Side-chain replacements in a minibinder against an AraC/XylS-type protein of Portibacter lacus

A methionine on one helix of the target lies against both a leucine and a phenylalanine of the starting binder, offering them a flexible, nonpolar surface. The target is the HTH araC/xylS-type domain-containing protein of Portibacter lacus, and the binder is an 86-residue design with three helices. All structures here are computed, and each effect comes from comparing predicted interfaces rather than from measurement.

Target sequence: MVNVVLNKGEIGIKTKAAAEPIDHADQLLLKIKSKMEEEKLYLNPKLKLNDLADAVELNRNMVSRLLNEEYLHGFSNFVNEMRVNEAMKLIHLRSDLSLEGIGYEAGFNSKSSFFSAFKKISGLTPAQFKKNMQTA

Starting binder sequence: DSPLALLILAIFEVVLALRREFFRVLKKAEDPEERKEERERLKEEYEEELQELRKEFSKLAKSGSPEDQEQIEEAFEAFRRSFLSN

The predicted pose of the binder on its target:
């Protein structure tokens, strides 16, 4: 269960699991997510599971197993969620770029992979999302 | 930074977190047949969660224009369709 904490000027997310003590596996997952976000590793279109494992100094199979606990299709979904989130920010911040250009900036190596992942994760095409970000 | 853009980005962050939690709970089912039944039950539960989130974000958007409120509703509907399609 996900809870949203809504205060003036603040939006927070609280999951049901947040009421439990953090175990070792959850700590390692947090380290993986933090490293990926801090260094923006997902922007590298050639990022491999081994590269992420090396960056967090963990065994490759352990990283794979940990990611499969939370992400459908493990590493692939994890990377694509971060890339799509980045693309959403770029659609807002980089109106000078084409949607294809935004996909490359977000770490996708083809227009088709970008549009497919964006639609799968957000439910909208990049063009539909861009329209939603604009006021009439 | 447009207030509408910030709200829409926040929606997708929350909805992605919800999808991850849905998957995490579903994977705890040990048996493939049990997992199939659990998936249908969880879809109903998370539909209710999505409706509650829609209400909360709609309250935040009321200080914005009617067009902003329409865009917020469209964003939630798009995710709801994506969530249901797998």
């Amino acid at each position: 269960m996900v809870n949203v904490v809504l205060n003036k000027g603040e939006i927070g997310i609280k999951t049901k699991a947040a009421a439990e003590p953090i175990d070792h596996a959850d700590q390692l997952l947090l380290k993986i997510k933090s490293k990926m976000e801090e260094e923006k590793l997902y922007l590298n279109p050639k990022l491999k599971l081994n590269d992420l494992a090396d960056a967090v100094e963990l065994n490759r199979n352990m990283v794979s197993r940990l990611l499969n606990e939370e992400y459908l299709h493990g590493f692939s979904n994890f990377v694509n969620e971060m890339r799509v989130n980045e693309a959403m920010k770029l659609i807002h911040l980089r109106s000078d770029l084409s949607l294809e250009g935004i996909g490359y900036e977000a770490g996708f190596n083809s227009k088709s992979s970008f549009f497919s992942a964006f639609k799968k994760i957000s439910g909208l095409t990049p063009a539909q999302f861009k329209k939603n970000m604009q006021t009439a | 930074d447009s207030p509408l853009a910030l709200l829409i980005l926040a929606i997708f962050e929350v909805v992605l977190a919800l999808r991850r939690e849905f998957f995490r709970v579903l994977k705890k089912a040990e048996d493939p047949e049990e997992r199939k039944e659990e998936r249908e039950r969880l879809k109903e539960e998370y539909e209710e969660e999505l409706q509650e989130l829609r209400k909360e974000f709609s309250k935040l958007a009321k200080s914005g224009s009617p067009e902003d409120q329409e865009q917020i509703e469209e964003a939630f509907e798009a995710f709801r369709r994506s969530f249901l399609s797998n």

That methionine is M88. Binder helix 1 runs across it, reaching from target H92 and M133 to the acidic E70 and E81. Helix 2 meets the target's strands at V4, L6 and I11, and helix 3 lies along target K120, L124 and N132. Each mutant is made from the running best, initially the starting design, and compared with it.

Replacing A with T at position 75 is predicted to make the design bind no differently. Either helix 3 residue only grazes target N132. Binder N86 gains a hydrogen bond to the backbone of target K120, while binder V14 and F23 lose some packing. The starting design remains the running best.

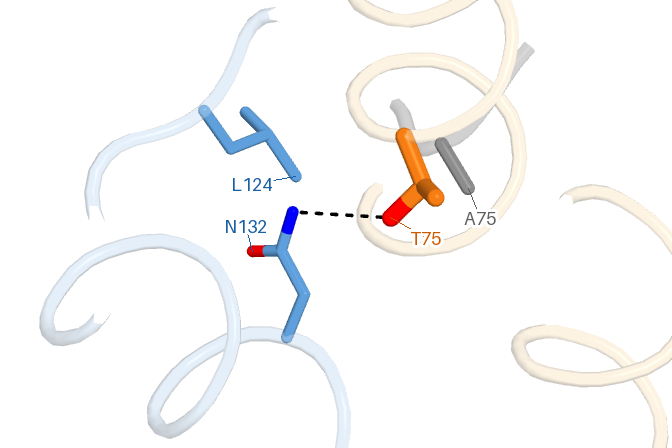
A to T at position 75, with the old side chain gray, the new one orange and target L124 and N132 blue. The close-ups each come from a single predicted structure, whose polar contacts are dashed; the description keeps to bonds found in a majority of the models.

The next mutant combines E to I at position 21, E to D at position 49 and E to Q at position 56, with no effect on affinity expected. Binder residue 21 moves from target V2 to T15, while binder D49 takes up V2, packing against it and hydrogen bonding to its backbone. Binder residue 56 shifts from target L6 to V4. The contacts seem mostly redistributed, and none of the replacements is kept.

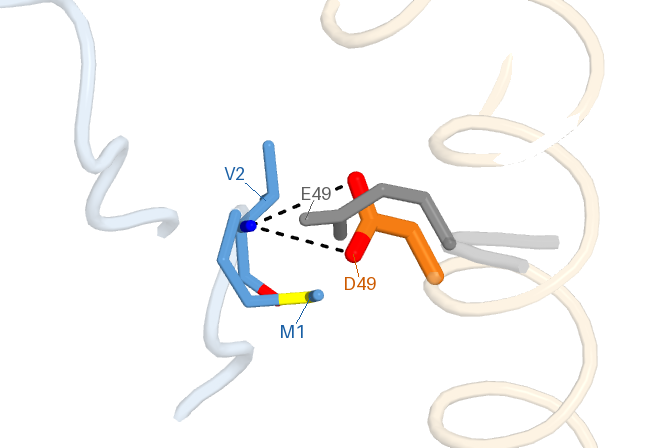
E to D at position 49, beside target M1 and V2.

E to P at position 49 makes for a far worse predicted binder and is discarded. The glutamate only brushes target M1 and V2, yet the mutant cannot be placed reliably on the target. Proline lacks the amide hydrogen that a helix needs, so disruption of helix 2 is a likelier cause than the loss of those contacts.

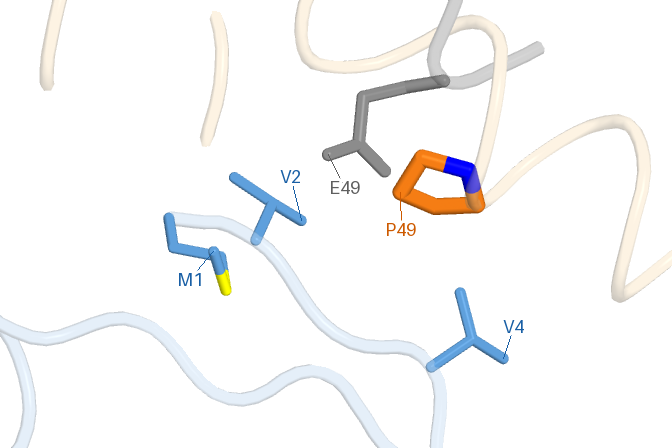
E to P at position 49, with target M1, V2 and V4.

D to E at position 68 stabilizes the modelled complex, and this mutant becomes the running best. Both acids, on helix 3, scarcely reach target T135, so direct contact does not explain the gain. It may arise elsewhere: binder F12 adds packing against target V84, and binder Q71 exchanges packing on target N132 for hydrogen bonds involving the backbone.

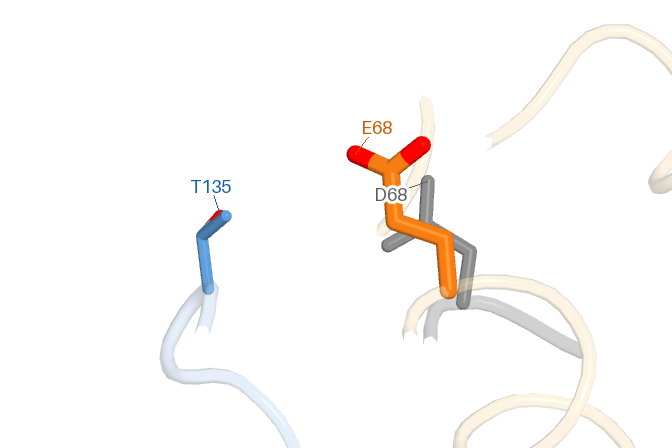
D to E at position 68, near target T135.

With A to K at position 10 and L to Q at position 16, the design is expected to bind more readily, and both are carried forward. Binder K10 makes a glancing contact with target I11. Binder Q16 keeps the leucine's packing against target E81 and adds a hydrogen bond to it. An amide plausibly suits this carboxylate better than a hydrocarbon does, although neither helix 1 replacement is tested alone.

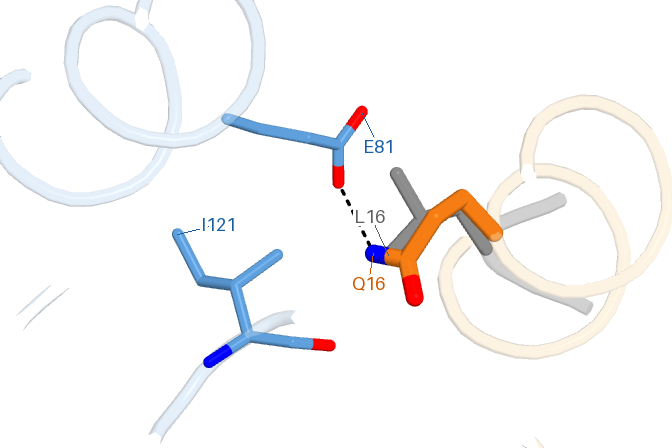
L to Q at position 16, with target E81 and I121.

L to P at position 53 is predicted to make the design bind far worse and is not kept. Proline still rests against target V4, as the leucine does, but distant hydrogen bonds are lost, from binder D1 to target H92 and from binder Q71 to target N132. This suggests that a distorted helix 2 alters how the whole binder sits.

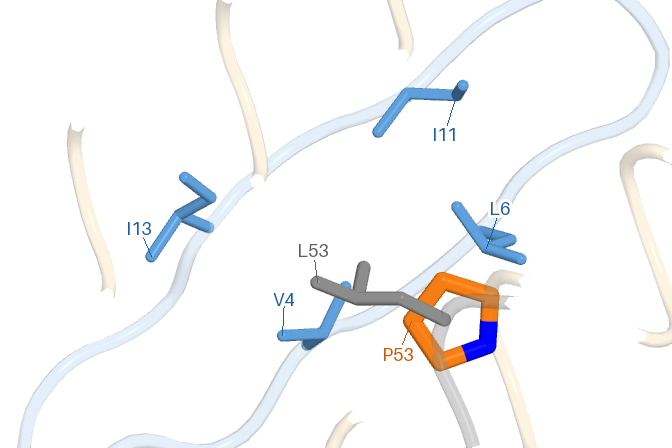
L to P at position 53, with target V4, L6, I11 and I13.

For F to D at position 23, the computed effect on affinity is strongly detrimental, and the running best stands. The ring, on helix 1, lies against target E69, E70, Y71 and L72, whereas aspartate hardly reaches E70 and L72. The short acid probably leaves this surface uncovered while bringing negative charge close to two glutamates.

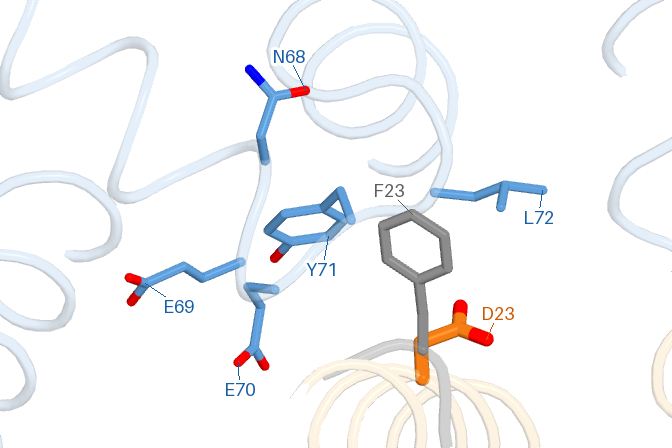
F to D at position 23, with target N68 through L72.

L to Y at position 53 makes for a worse binder in the prediction, so leucine stays. Tyrosine leaves target V4 to pack against I13 and hydrogen bond to the backbone of K14, and binder L18 and Y46 both lose target V2. The larger ring appears to fit the strands less well, despite its new bond.

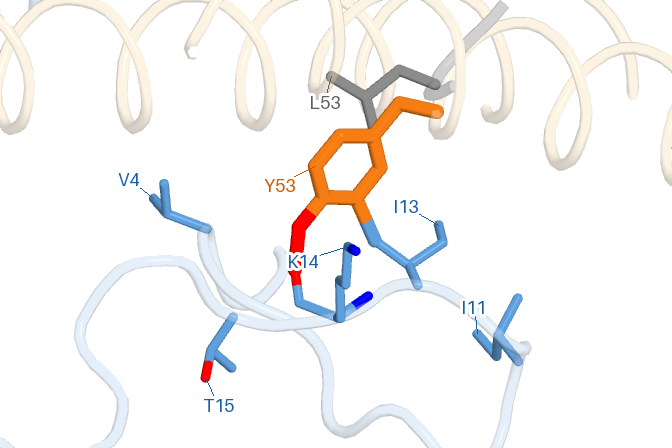
L to Y at position 53, with target V4, I13 and K14.

S to A at position 82 is computed to stabilize the complex and enters the running best. The serine, on helix 3, hydrogen bonds to the backbone of target K120 and I121, whereas alanine simply packs against target S122. Alanine favors helices and has no hydroxyl to strip of water, which may outweigh the bonds given up.

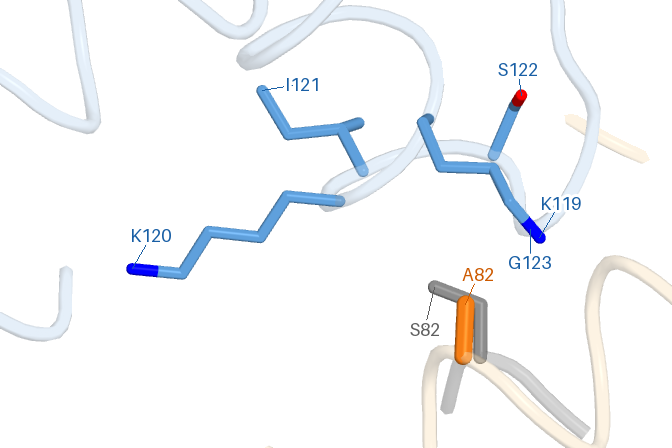
S to A at position 82, with target K120, I121 and S122.

With F to L at position 12, the design is predicted to bind much less readily, and phenylalanine is retained. Its ring spans target N85, M88, I121 and S122, of which leucine reaches only M88. Binder Q16 also loses target E81, and binder F79 loses target M88. The ring's breadth seems necessary to fill this hollow and hold the surrounding contacts in place.

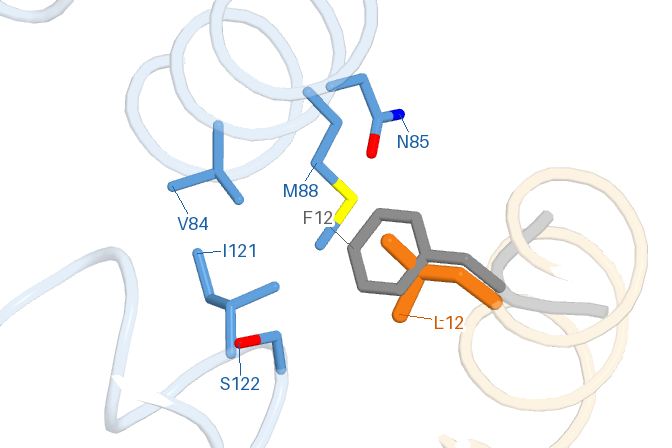
F to L at position 12, with target N85, M88, I121 and S122.

Together, L to I at position 9, F to H at position 23 and K to M at position 27 are expected to make the design bind better. Binder I9 touches target M88, K89 and M133, where the leucine of the running best touches only M88. Binder F23 by now packs only against target L72; histidine covers E70, Y71 and L72 and hydrogen bonds to the backbone of target N68, a bond that position 27 gives up. A polar ring may suit this patch, but credit cannot be divided among the three. All are carried forward.

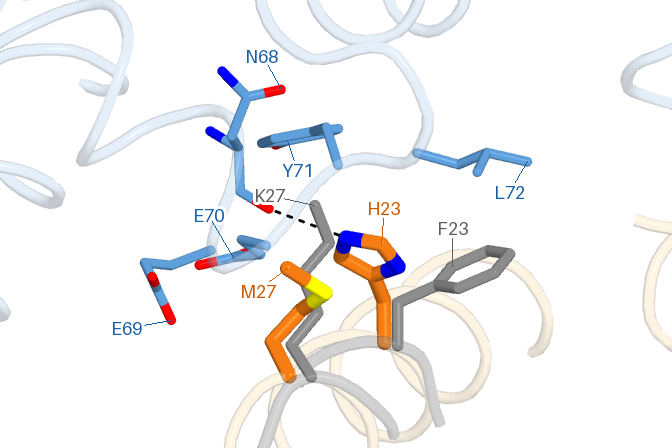
F to H at position 23 and K to M at position 27, with target N68 through L72.

For E to Q at position 13, A to T at position 75 and F to M at position 79, no effect on affinity is expected. Binder Q13 preserves the hydrogen bond to target N85, T75 forms one to target N132, and M79 trades target M88 for F129. Binder Q71 meanwhile loses its bonds to N132, so gains and losses may cancel. The running best is unchanged.

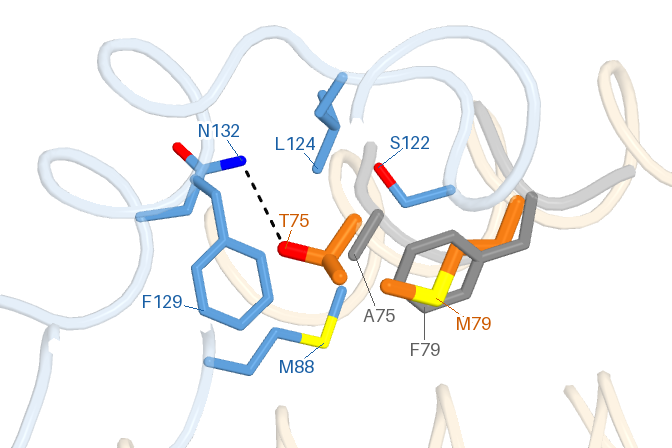
F to M at position 79 and A to T at position 75, with target M88, S122, F129 and N132.

L to A at position 6 with D to G at position 31 makes for an essentially unchanged predicted binder, and neither is kept. Binder L6 only skims target H92, alanine has no lasting contact, and loop position 31 has none in either form. Both sites appear peripheral to the interface.

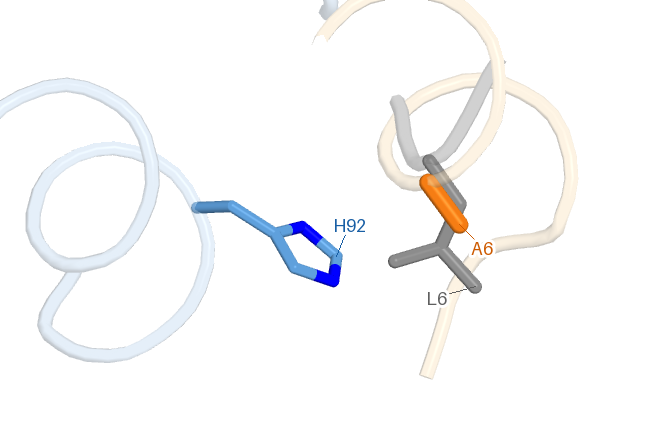
L to A at position 6, near target H92.

E to F at position 21 destabilizes the modelled complex and is dropped. The glutamate packs against target M1 and V2 and hydrogen bonds to the V2 backbone. Phenylalanine touches target V2, I13 and T15, but its ring cannot make that bond. The added nonpolar contact apparently fails to make up for the altered fit at the start of the target chain.

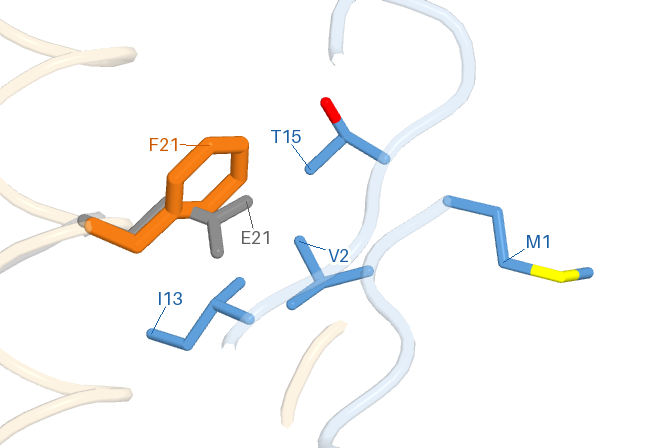
E to F at position 21, with target M1, V2, I13 and T15.

With I to M at position 8, the design is expected to bind as before, and isoleucine remains. The longer methionine keeps target F129 and also reaches N132 and M133, but binder Q71 loses its hydrogen bonds to N132. One change may offset the other.

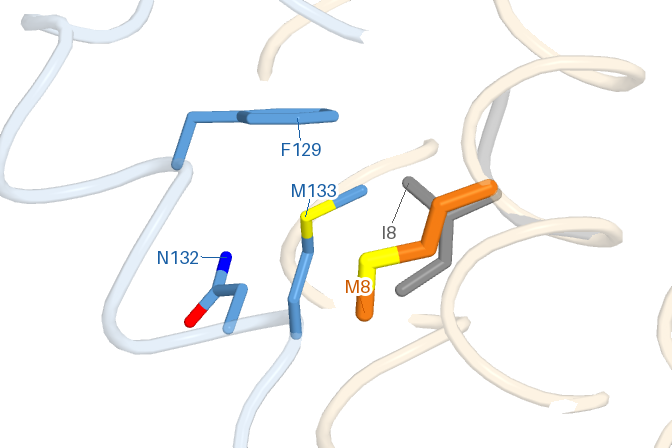
I to M at position 8, with target F129, N132 and M133.

Combining I to N at position 9, R to H at position 24 and R to N at position 81 is predicted to make the design bind far worse. No dependable arrangement of the complex emerges, and the mutant is discarded. In the running best, binder I9 lies against target M88, K89 and M133, R24 lies against target E70, and R81 has no lasting contact. A polar amide between two methionines is a plausible cause, though it is not isolated here.

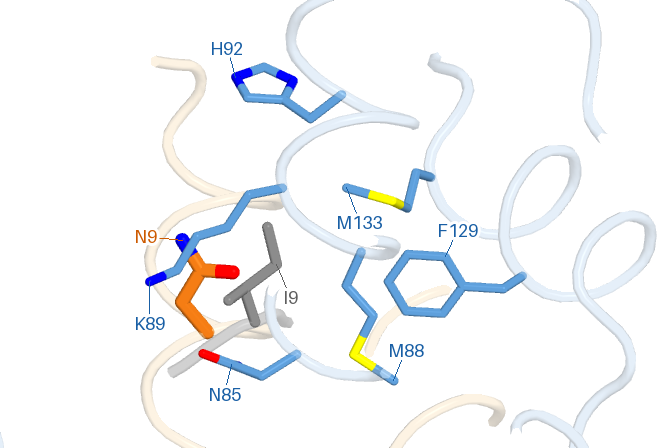
I to N at position 9, laid onto the earlier design's pose, with target M88, K89 and M133.

Y to K at position 46 with A to T at position 75 has no expected effect on affinity and is not adopted. Neither residue at position 46 holds a contact with the target here. Binder T75 again hydrogen bonds to target N132 as binder Q71 lets go of it, which suggests that one bond donor substitutes for another. Binder Q16 also loses its bond to target E81.

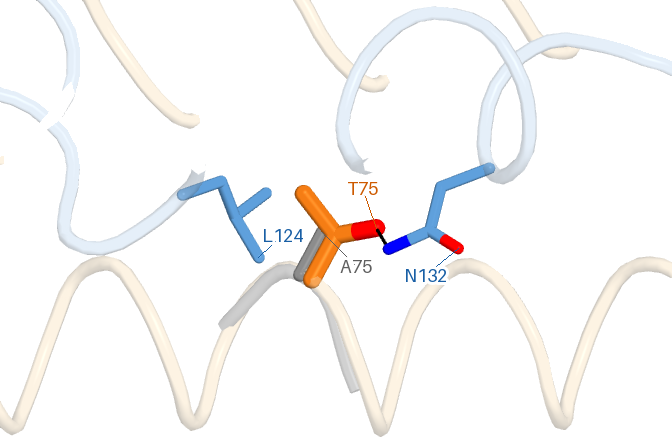
A to T at position 75, with target L124 and N132.

Q to G at position 71, A to G at position 78 and F to M at position 79 make for a worse predicted binder, leaving the running best in place. Position 71 loses its hydrogen bonds to target N132 and Q134, and position 78 loses most of its contact with target L124. Binder M79 gains a backbone hydrogen bond with target S122 but gives up M88. Two glycines may also loosen helix 3, though the individual contributions are unknown.

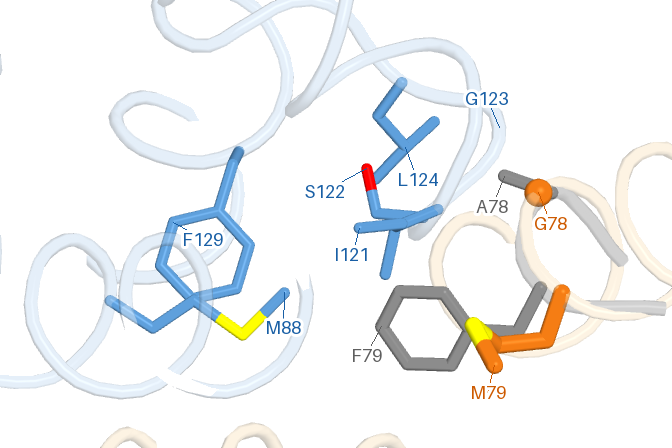
F to M at position 79 and A to G at position 78, with target M88, S122 and L124.

L to F at position 18 is computed to destabilize the complex greatly and is not kept. The leucine has no persistent target contact in the running best, and the mutant has no reliable placement, so contacts do not explain the result. The larger ring may disturb packing among the binder's own helices.

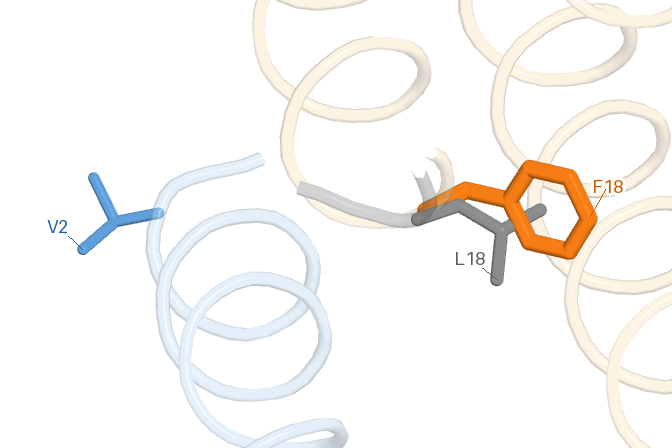
L to F at position 18, near target V2.

The best design overall carries seven replacements: L to I at position 9, A to K at 10, L to Q at 16, F to H at 23, K to M at 27, D to E at 68 and S to A at 82. It is predicted to bind far better than the starting design, and its interface is modelled with confidence.

Final binder sequence: DSPLALLIIKIFEVVQALRREFHRVLMKAEDPEERKEERERLKEEYEEELQELRKEFSKLAKSGSPEEQEQIEEAFEAFRRAFLSN

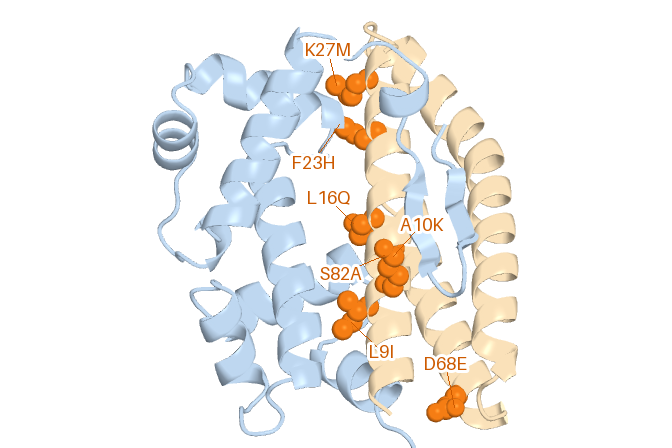
The final complex, with the target pale blue, the binder pale orange and the side chains that differ from the start as orange spheres.

The predictions favor a binder whose helix 1 covers target M88 with nonpolar side chains, a broad aromatic ring at position 12 and a branched aliphatic residue at position 9. Toward target E70 and E81 they favor polar partners: binder Q16 donates a hydrogen bond, R20 forms salt bridges, and a ring at position 23 covers target E70 to L72. Support for Q16 and H23 comes only from combined replacements. Near the start of the target chain, the preferred binder residues are E21, bonded to the backbone of target V2, and L53, against target V4. On helix 3 they are E68, Q71 bonded to target N132, and alanines at positions 78 and 82.

The same predictions disfavor proline in helix 2, aspartate at position 23, leucine at position 12, and bulky aromatic rings at positions 18, 21 and 53. Less certainly, they argue against a polar residue at position 9 and glycines in helix 3. Extra contacts near target N132 bring no predicted gain when existing bonds there are lost.